# Designing a minibinder for a DjlA N-terminal domain

A methionine near the start of a helix, with acidic residues on either side, marks this site on a co-chaperone DjlA N-terminal domain-containing protein from Alphaproteobacteria. The binder is a helical chain of 83 residues.

Target sequence: MIDRLKTWFEGHRPPEVHSTEPEIALTALLLEATDVDGSQDEEELRVAKEILARECAGSDPDELIAKAKSRMTDHHDLVGFTKILKAQYPHEDRVVLMELLWEVAYADGKIDPMEDMLLRKLAGLLYIDDRERGLARQRVEAKLRLES

Starting binder: SAERHLRRLGRLAFLIYDLPEEEADELVDRALEKVSDGMSESEARRVIARYLIPELREFRRARGEEDEEELEELRRALLRGRR

Folding the sequences together gives this model.
């Protein structure tokens, strides 16, 4: 149970915290795939906002980012964020979540080897094996090539 | 800036290894103090790896999570730069 995270994010409310908790966790992971300070990776942040507008249509991307940044400033918890997402999303949707993370990391057509290591770590935490991760990466690379 | 890029690299290493943020910030700050303004990125990355990898190894050893193969992969990723 993720009692401390639930309490922290929703004004210490009980487990009835609703639709924003998984969206905040997704936002936090998207931000980890970018430069948290944002200055060198403005394109990655722009892509992250587009993803949030599309995938979290009931929420304001800027509010989600502010909430996620607040949680990340106080505590970086990849395990906690991925646990929330595993509880909310079945396996197939978690593969889609990985594709979103790759899309952000590749926003300017390049990825740092350290970001690649982070994404492999996140895939493991989301219970996505190496083959599925590789296929998801290939789908994103093909998508970005067609859109360029 | 180069400093922000290098700080992010250090932060990513600690996120991968679940190091508490306060300790990570301190270690990254100390590593960055060793980086001169005139260093090339490859030189700066070598300095950062020189100071961060031993700390990460010690952190993992203290938790019984030793994995030299993973540390070597991280070291190589730190040294390679963007592709």
């Amino acid at each position: 149970m993720i009692d401390r995270l639930k309490t922290w994010f929703e004004g210490h409310r009980p487990p009835e915290v609703h639709s924003t908790e998984p969206e905040i966790a997704l936002t936090a992971l998207l931000l980890e795939a970018t430069d948290v300070d944002g200055s060198q990776d403005e394109e990655e942040l722009r892509v992250a906002k587009e993803i949030l507008a599309r995938e979290c249509a009931g929420s304001d991307p800027d509010e989600l980012i502010a909430k996620a940044k607040s949680r990340m400033t106080d505590h970086h918890d990849l395990v906690g964020f991925t646990k929330i997402l595993k509880a909310q999303y079945p396996h197939e949707d978690r593969v889609v979540l990985m594709e979103l993370l790759w899309e952000v990391a590749y926003a300017d057509g390049k990825i740092d080897p350290m970001e690649d290591m982070l994404l492999r770590k996140l895939a493991g935490l989301l219970y996505i094996d190496d083959r599925e991760r590789g296929l998801a990466r290939q789908r994103v690379e093909a998508k970005l090539r067609l859109e360029s | 800036s180069a400093e922000r890029h290098l700080r992010r690299l250090g932060r990513l290493a600690f996120l991968i290894y679940d190091l508490p943020e306060e300790e990570a910030d301190e270690l990254v700050d100390r590593a960055l103090e060793k980086v001169s303004d005139g260093m090339s990125e490859s030189e700066a990355r070598r300095v950062i790896a020189r100071y961060l990898i031993p700390e990460l190894r010690e952190f993992r050893r203290a938790r019984g999570e030793e994995d030299e193969e993973e540390l070597e992969e991280l070291r190589r990723a730190l040294l390679r730069g963007r592709r």

Every structure and every effect on binding here is computed, not measured. Each step makes swaps in the parent sequence, meaning the best design so far, and is compared with it.

## Around the target's M114

The binder's L12 rests on the target's M114, E115 and L118, while its R82 and R83 lie near like charges, the target's K110 and R137. Are L to F at position 12, R to V at 82 and R to W at 83 expected to increase affinity?

No, a decrease is expected, and the parent sequence stays. The variant has no reliable pose. Phenylalanine may be too bulky here, outweighing any relief of charge repulsion.

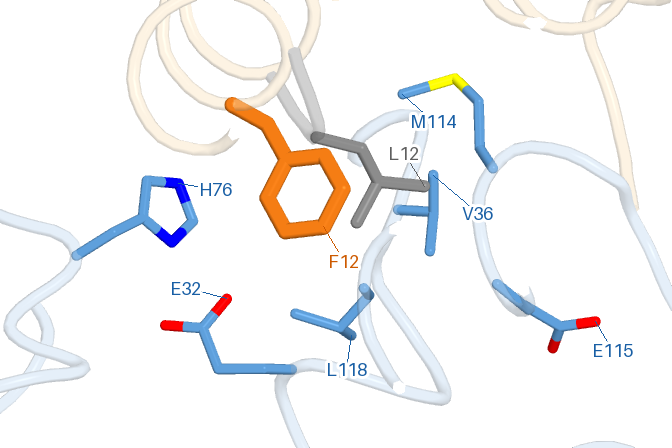
L to F at position 12 near the target's M114, E115 and L118, with the old side chain gray, the new one orange and target residues blue. These views use one predicted model apiece and draw its polar contacts as dashes; the text follows the consensus of the predictions, so the two can differ.

The binder's R45 forms a salt bridge with the target's D112; its S1 and A2 make no lasting contact. If we introduce S to A at position 1, A to H at 2 and R to M at 45, should the binder improve?

No, expect a decline, with no dependable placement on the target. Uncharged methionine cannot keep the salt bridge, a plausible cause.

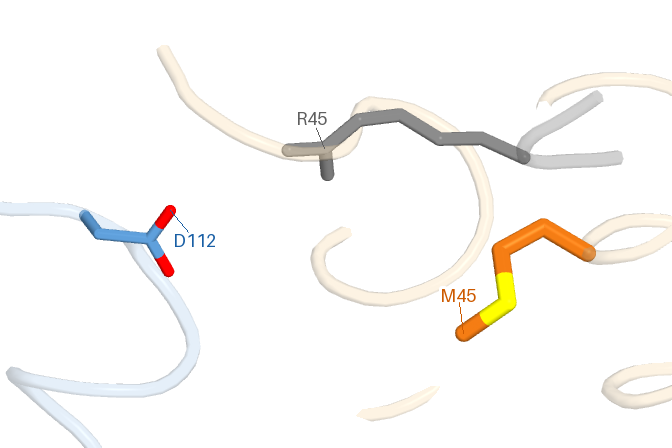
R to M at position 45 beside the target's D112.

The binder's L74 and L78 both lean on the target's M114, and L74 also meets M117. What is L to A at both positions 74 and 78 likely to do to binding?

Likely diminish it. The model cannot settle on a pose, perhaps because alanines are too short to cover the methionines.

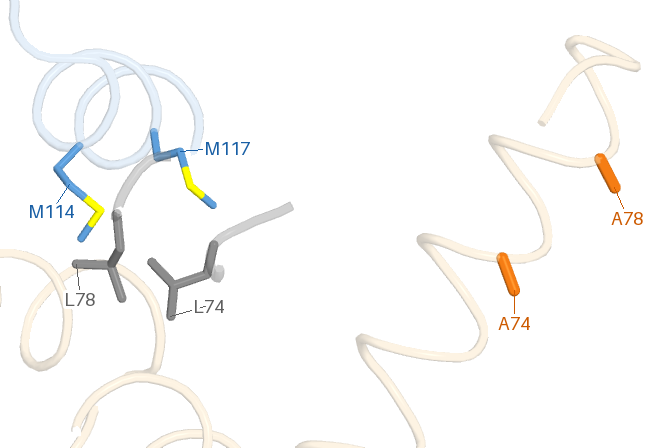
L to A at positions 74 and 78, overlaid on the parent pose with the target's M114 and M117.

## Where helices 1 and 4 meet the target

The binder's R8 hydrogen-bonds to the target's T34 backbone, lies against D35 and pairs with E115. Its I16 contacts the target's M117, L118 and K121. After R to F at position 8, I to V at 16 and R to K at 83, near the target's R137, does the binder attach better?

No, it is predicted to attach less well, and its position is uncertain. Phenylalanine offers the acidic pocket neither charge nor a side-chain hydrogen bond, and valine may leave a gap.

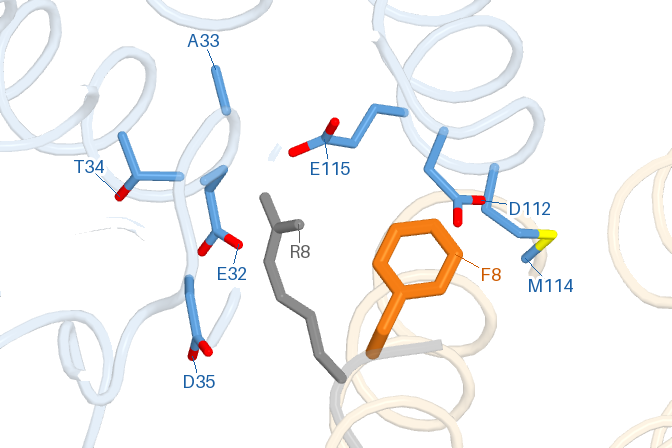
R to F at position 8, overlaid on the parent pose with the target's T34, D35 and E115.

The binder's A77 sits against the target's P113, which its G81 only grazes. What is the likely effect of A to R at position 77 and G to R at 81, along with I to L at 16, facing the target's M117, L118 and K121?

Likely a loss in binding. No trustworthy pose emerges, so the contacts cannot say which swap is responsible.

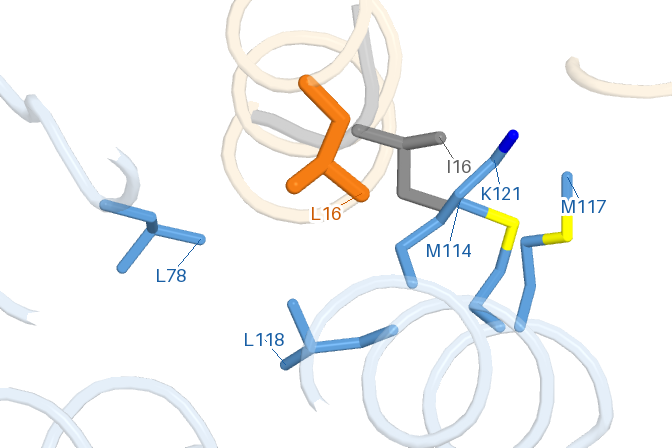
I to L at position 16 among the target's M114, M117, L118 and K121.

The binder's R45 pairs with the target's D112, and its E73 pairs with R120 while touching M117. Are R to K at position 45 and E to Q at 73 expected to raise affinity?

No, a drop is expected, with no clear docking. Glutamine gives up a charge, and lysine may not reproduce arginine's reach or geometry.

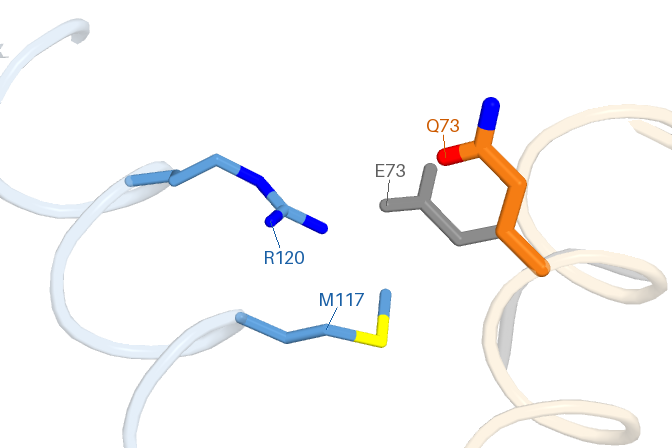
E to Q at position 73, overlaid on the parent pose with the target's M117 and R120.

The binder's R4 brushes the target's S39 and Q40, and its A77 meets P113. Should we expect improvement from R to I at position 4 and A to M at 77?

No, expect weaker binding. The pose is unresolved, though both new side chains are nonpolar and may suit these charged surroundings poorly.

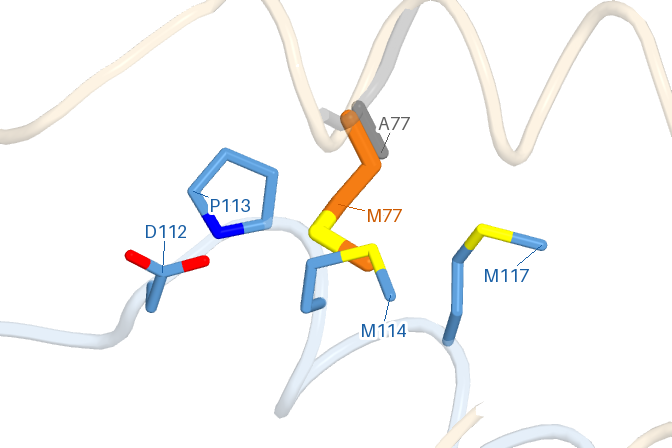
A to M at position 77, overlaid on the parent pose with the target's D112, P113 and M114.

The binder's R8 engages the target's T34, D35 and E115, its E21 hydrogen-bonds to H76, and its E73 meets M117 and R120. What are R to H at position 8, E to D at 21 and E to I at 73 likely to do?

Likely reduce binding, again without a credible pose. Short, mostly neutral histidine is probably a poor stand-in for arginine, though the other swaps may contribute.

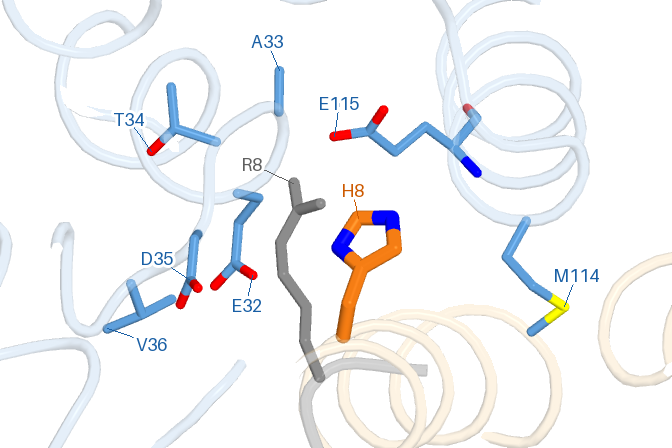
R to H at position 8, overlaid on the parent pose with the target's T34, D35 and E115.

The binder's R4 skims the target's S39 and Q40, its L9 lies on M114, and its A77 on P113. After R to K at position 4, L to W at 9 and A to R at 77, does the binder attach better?

Yes, it is predicted to attach far better, and this becomes the parent sequence. The pose shifts. The binder's W9 rests on the target's M114, its K4 grazes D37 and S39, and its R77 keeps P113 and gains a salt bridge to D116, despite the nearby positive R120. The binder's L15 moves from the target's H76 to the target's L78. The broad ring and new charge pair may both help, but R77 also appeared in an earlier losing variant, so it guarantees nothing alone.

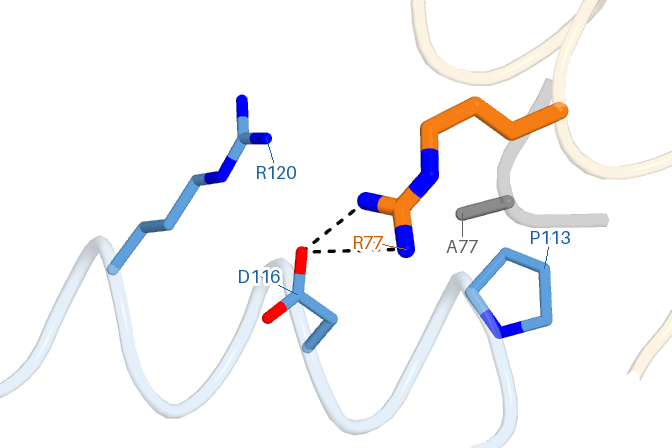
A to R at position 77 with the target's P113, D116 and R120, the old binder overlaid on the new pose.

## The acidic loop and the interface's edges

The binder's R8 now bonds to the backbone and side chain of the target's E32 and lies against D35. Its A13 just reaches M114, and its E41 has no stable partner. What is the likely effect of R to V at position 8, A to E at 13 and E to K at 41?

Likely a large loss in binding, with no reliable pose. Valine cannot make arginine's bonds, and a glutamate near the target's M114 may be unwelcome.

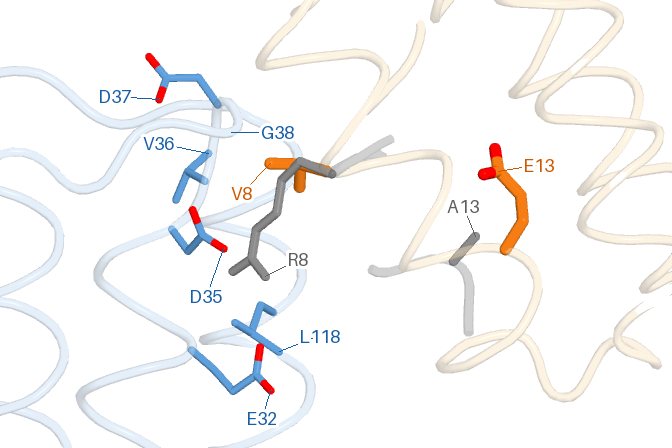
R to V at position 8 and A to E at 13, overlaid on the parent pose with the target's E32, D35 and L118.

The binder's K4 grazes the target's D37 and S39, its F14 has no regular contact, and its L78 rests on P113. Are K to R at position 4, F to Q at 14 and L to R at 78 expected to increase affinity?

No, a steep decrease is expected, and the placement becomes uncertain. Putting a charge into a nonpolar contact at position 78 is one possible cause.

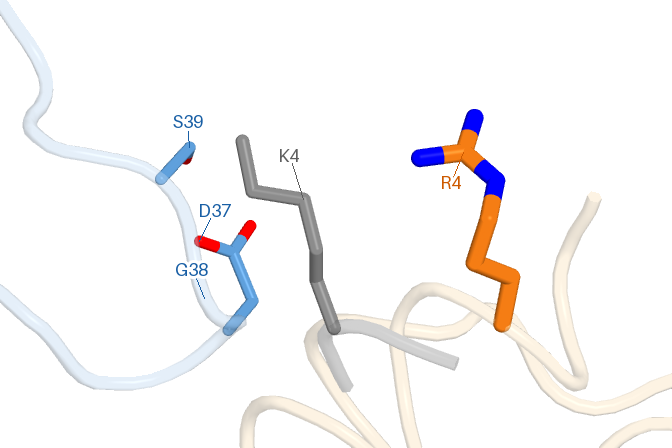
K to R at position 4, overlaid on the parent pose with the target's D37, G38 and S39.

The binder's E73 pairs with the target's R120, and its K4 still skims D37 and S39. If we introduce K to R at position 4 and E to D at 73, should the binder improve?

Yes, improvement is expected, and both swaps carry forward. The binder's R4 only brushes the target's G38, and its D73 loses the salt bridge, so the contacts do not explain the gain. R4 alone seems unlikely to have caused the previous step's loss.

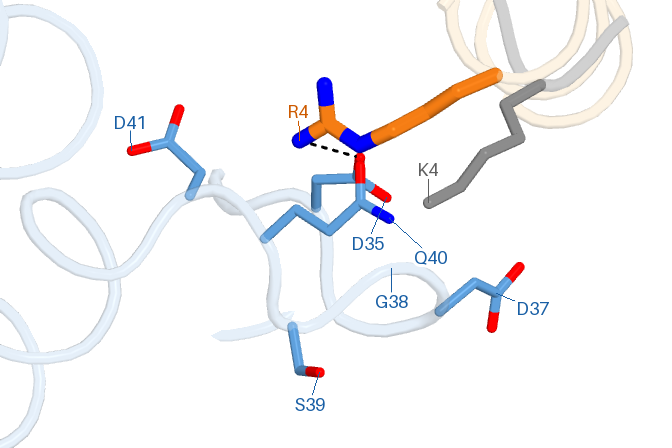
K to R at position 4 near the target's D37, G38 and S39.

The binder's R4 lightly touches the target's G38, its F14 grazes H75 and H76, and its I48 has no lasting contact. What are R to K at position 4, F to R at 14 and I to W at 48 likely to do to binding?

Likely enhance it, and this becomes the parent sequence. The binder's K4 hydrogen-bonds to the target's D37 backbone, its W48 just reaches M114, and its R14 finds no steady partner. Elsewhere, the binder's W9 bonds to the target's D112, its I16 meets M114 and its D18 pairs with K121, while its L74 leaves P113 and M114. The added polar contacts may explain the gain, though no swap is isolated.

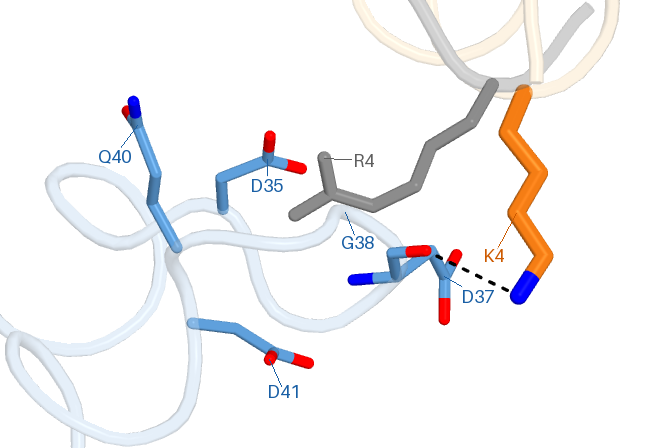
R to K at position 4 near the target's D35, D37 and G38.

## The target's nonpolar patch

The binder's W9 covers the target's M114 and bonds to D112, its L15 lies on the target's E32 and L78, and its D73 grazes R120. After W to Q at position 9, L to Y at 15 and D to E at 73, does the binder attach better?

No, it is predicted to attach less well. The binder's Q9 keeps both contacts, its Y15 adds the target's L118, and its E73 has no stable partner. However, its K4 stops resting on the target's D37, and its I16 loses a backbone hydrogen bond to K121. Those losses, or glutamine's smaller nonpolar surface, may account for the decline.

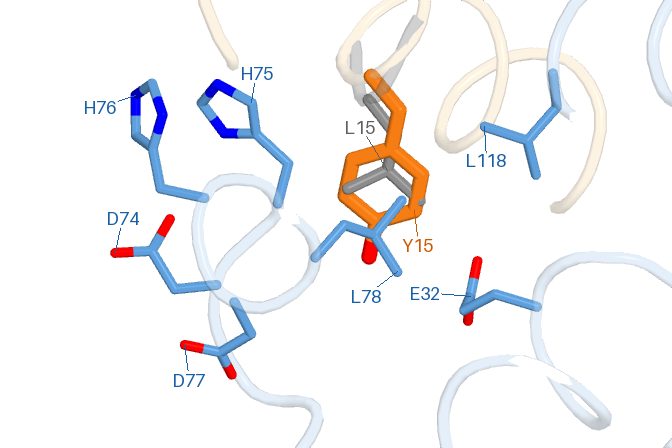
L to Y at position 15 among the target's E32, L78 and L118.

The binder's L12 and I16 both meet the target's M114, with I16 also on M117 and L118, and its Y17 brushes M117. What is the likely effect of L to A at position 12, I to T at 16 and Y to Q at 17?

Likely a large loss in binding, with no dependable pose. Smaller or more polar side chains probably leave the patch poorly covered.

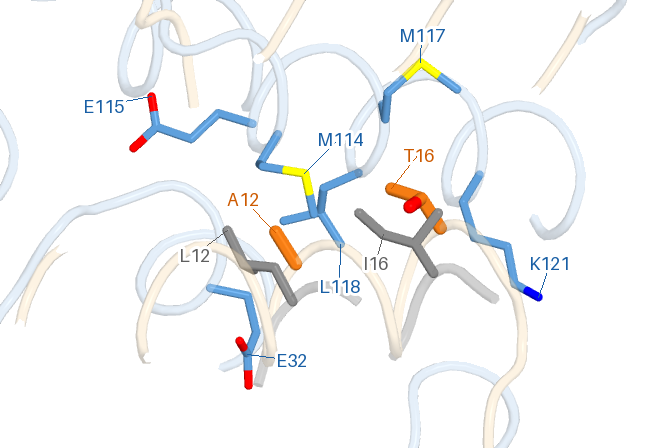
L to A at position 12 and I to T at 16, overlaid on the parent pose with the target's M114, M117 and L118.

The binder's R14 has no regular partner, its I16 sits on the target's M114, M117 and L118, and its L74 skims M117. Are R to F at position 14, I to L at 16 and L to F at 74 expected to increase affinity?

No, a sharp decrease is expected, and the pose is unresolved. Every variant replacing I16 fares worse, suggesting that its shape matters, although other swaps always accompany it.

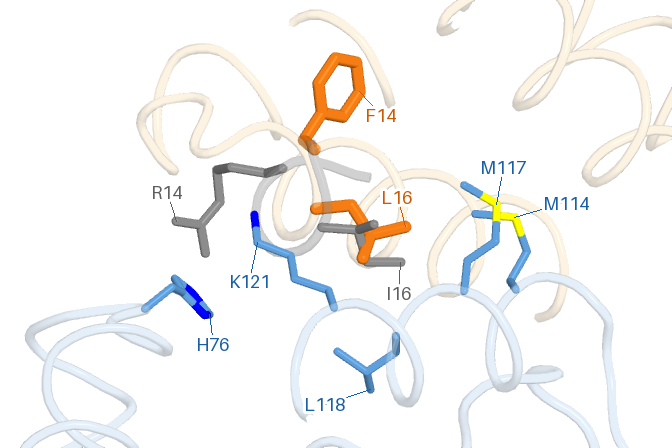
I to L at position 16 and R to F at 14, with the target's H76, M114, M117 and L118.

The binder's Y17 grazes the target's M117, and its E70 has no steady contact. Should we expect improvement from Y to W at position 17 and E to D at 70?

No, expect a large decline. The binder's W17 rests on the target's M114 and M117, and its D70 on M117. Its W48 and L74 gain packing, while its K4, R45 and L78 lose packing against the target's D37, P113 and M114, respectively. The larger ring may displace its neighbours, but the contacts do not clearly explain so large a drop.

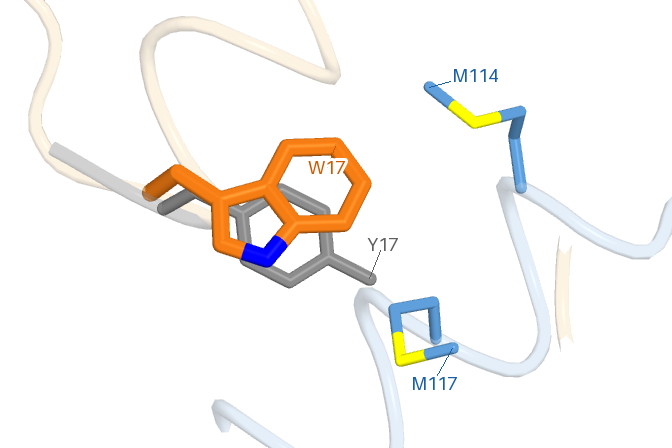
Y to W at position 17 beside the target's M114 and M117.

## What this target wants

The best design carries K4, W9, R14, W48, D73 and R77. It is predicted to bind far better than the starting design, with a confidently modelled interface.

Final binder: SAEKHLRRWGRLARLIYDLPEEEADELVDRALEKVSDGMSESEARRVWARYLIPELREFRRARGEEDEEELEDLRRRLLRGRR

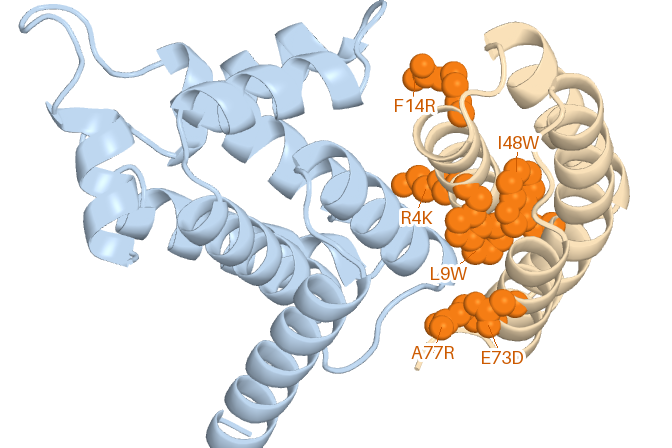
The final complex, with the target pale blue, the binder pale orange and side chains that differ from the start as orange spheres.

The predictions favor nonpolar cover for the target's M114, supplied by the binder's W9, L12, I16, L52 and L78. The binder's I16 extends that cover to M117 and L118, and its L15 rests on the target's E32 and L78.

Around this patch, they favor positive side chains facing the target's acids: the binder's R8 at D35 and E115, R11 at E32, R45 at D112, R77 at D116 and R82 at D108. The binder's D18 supplies the opposite charge for the target's K121. Position 4 accommodates lysine or arginine, and a salt bridge from position 73 appears dispensable.

They disfavor replacing the binder's R8, R45 or I16, resizing L12, shrinking or charging L78, and enlarging Y17. Because swaps always come in groups, each of these preferences is an inference, and added contacts alone do not promise better predicted binding.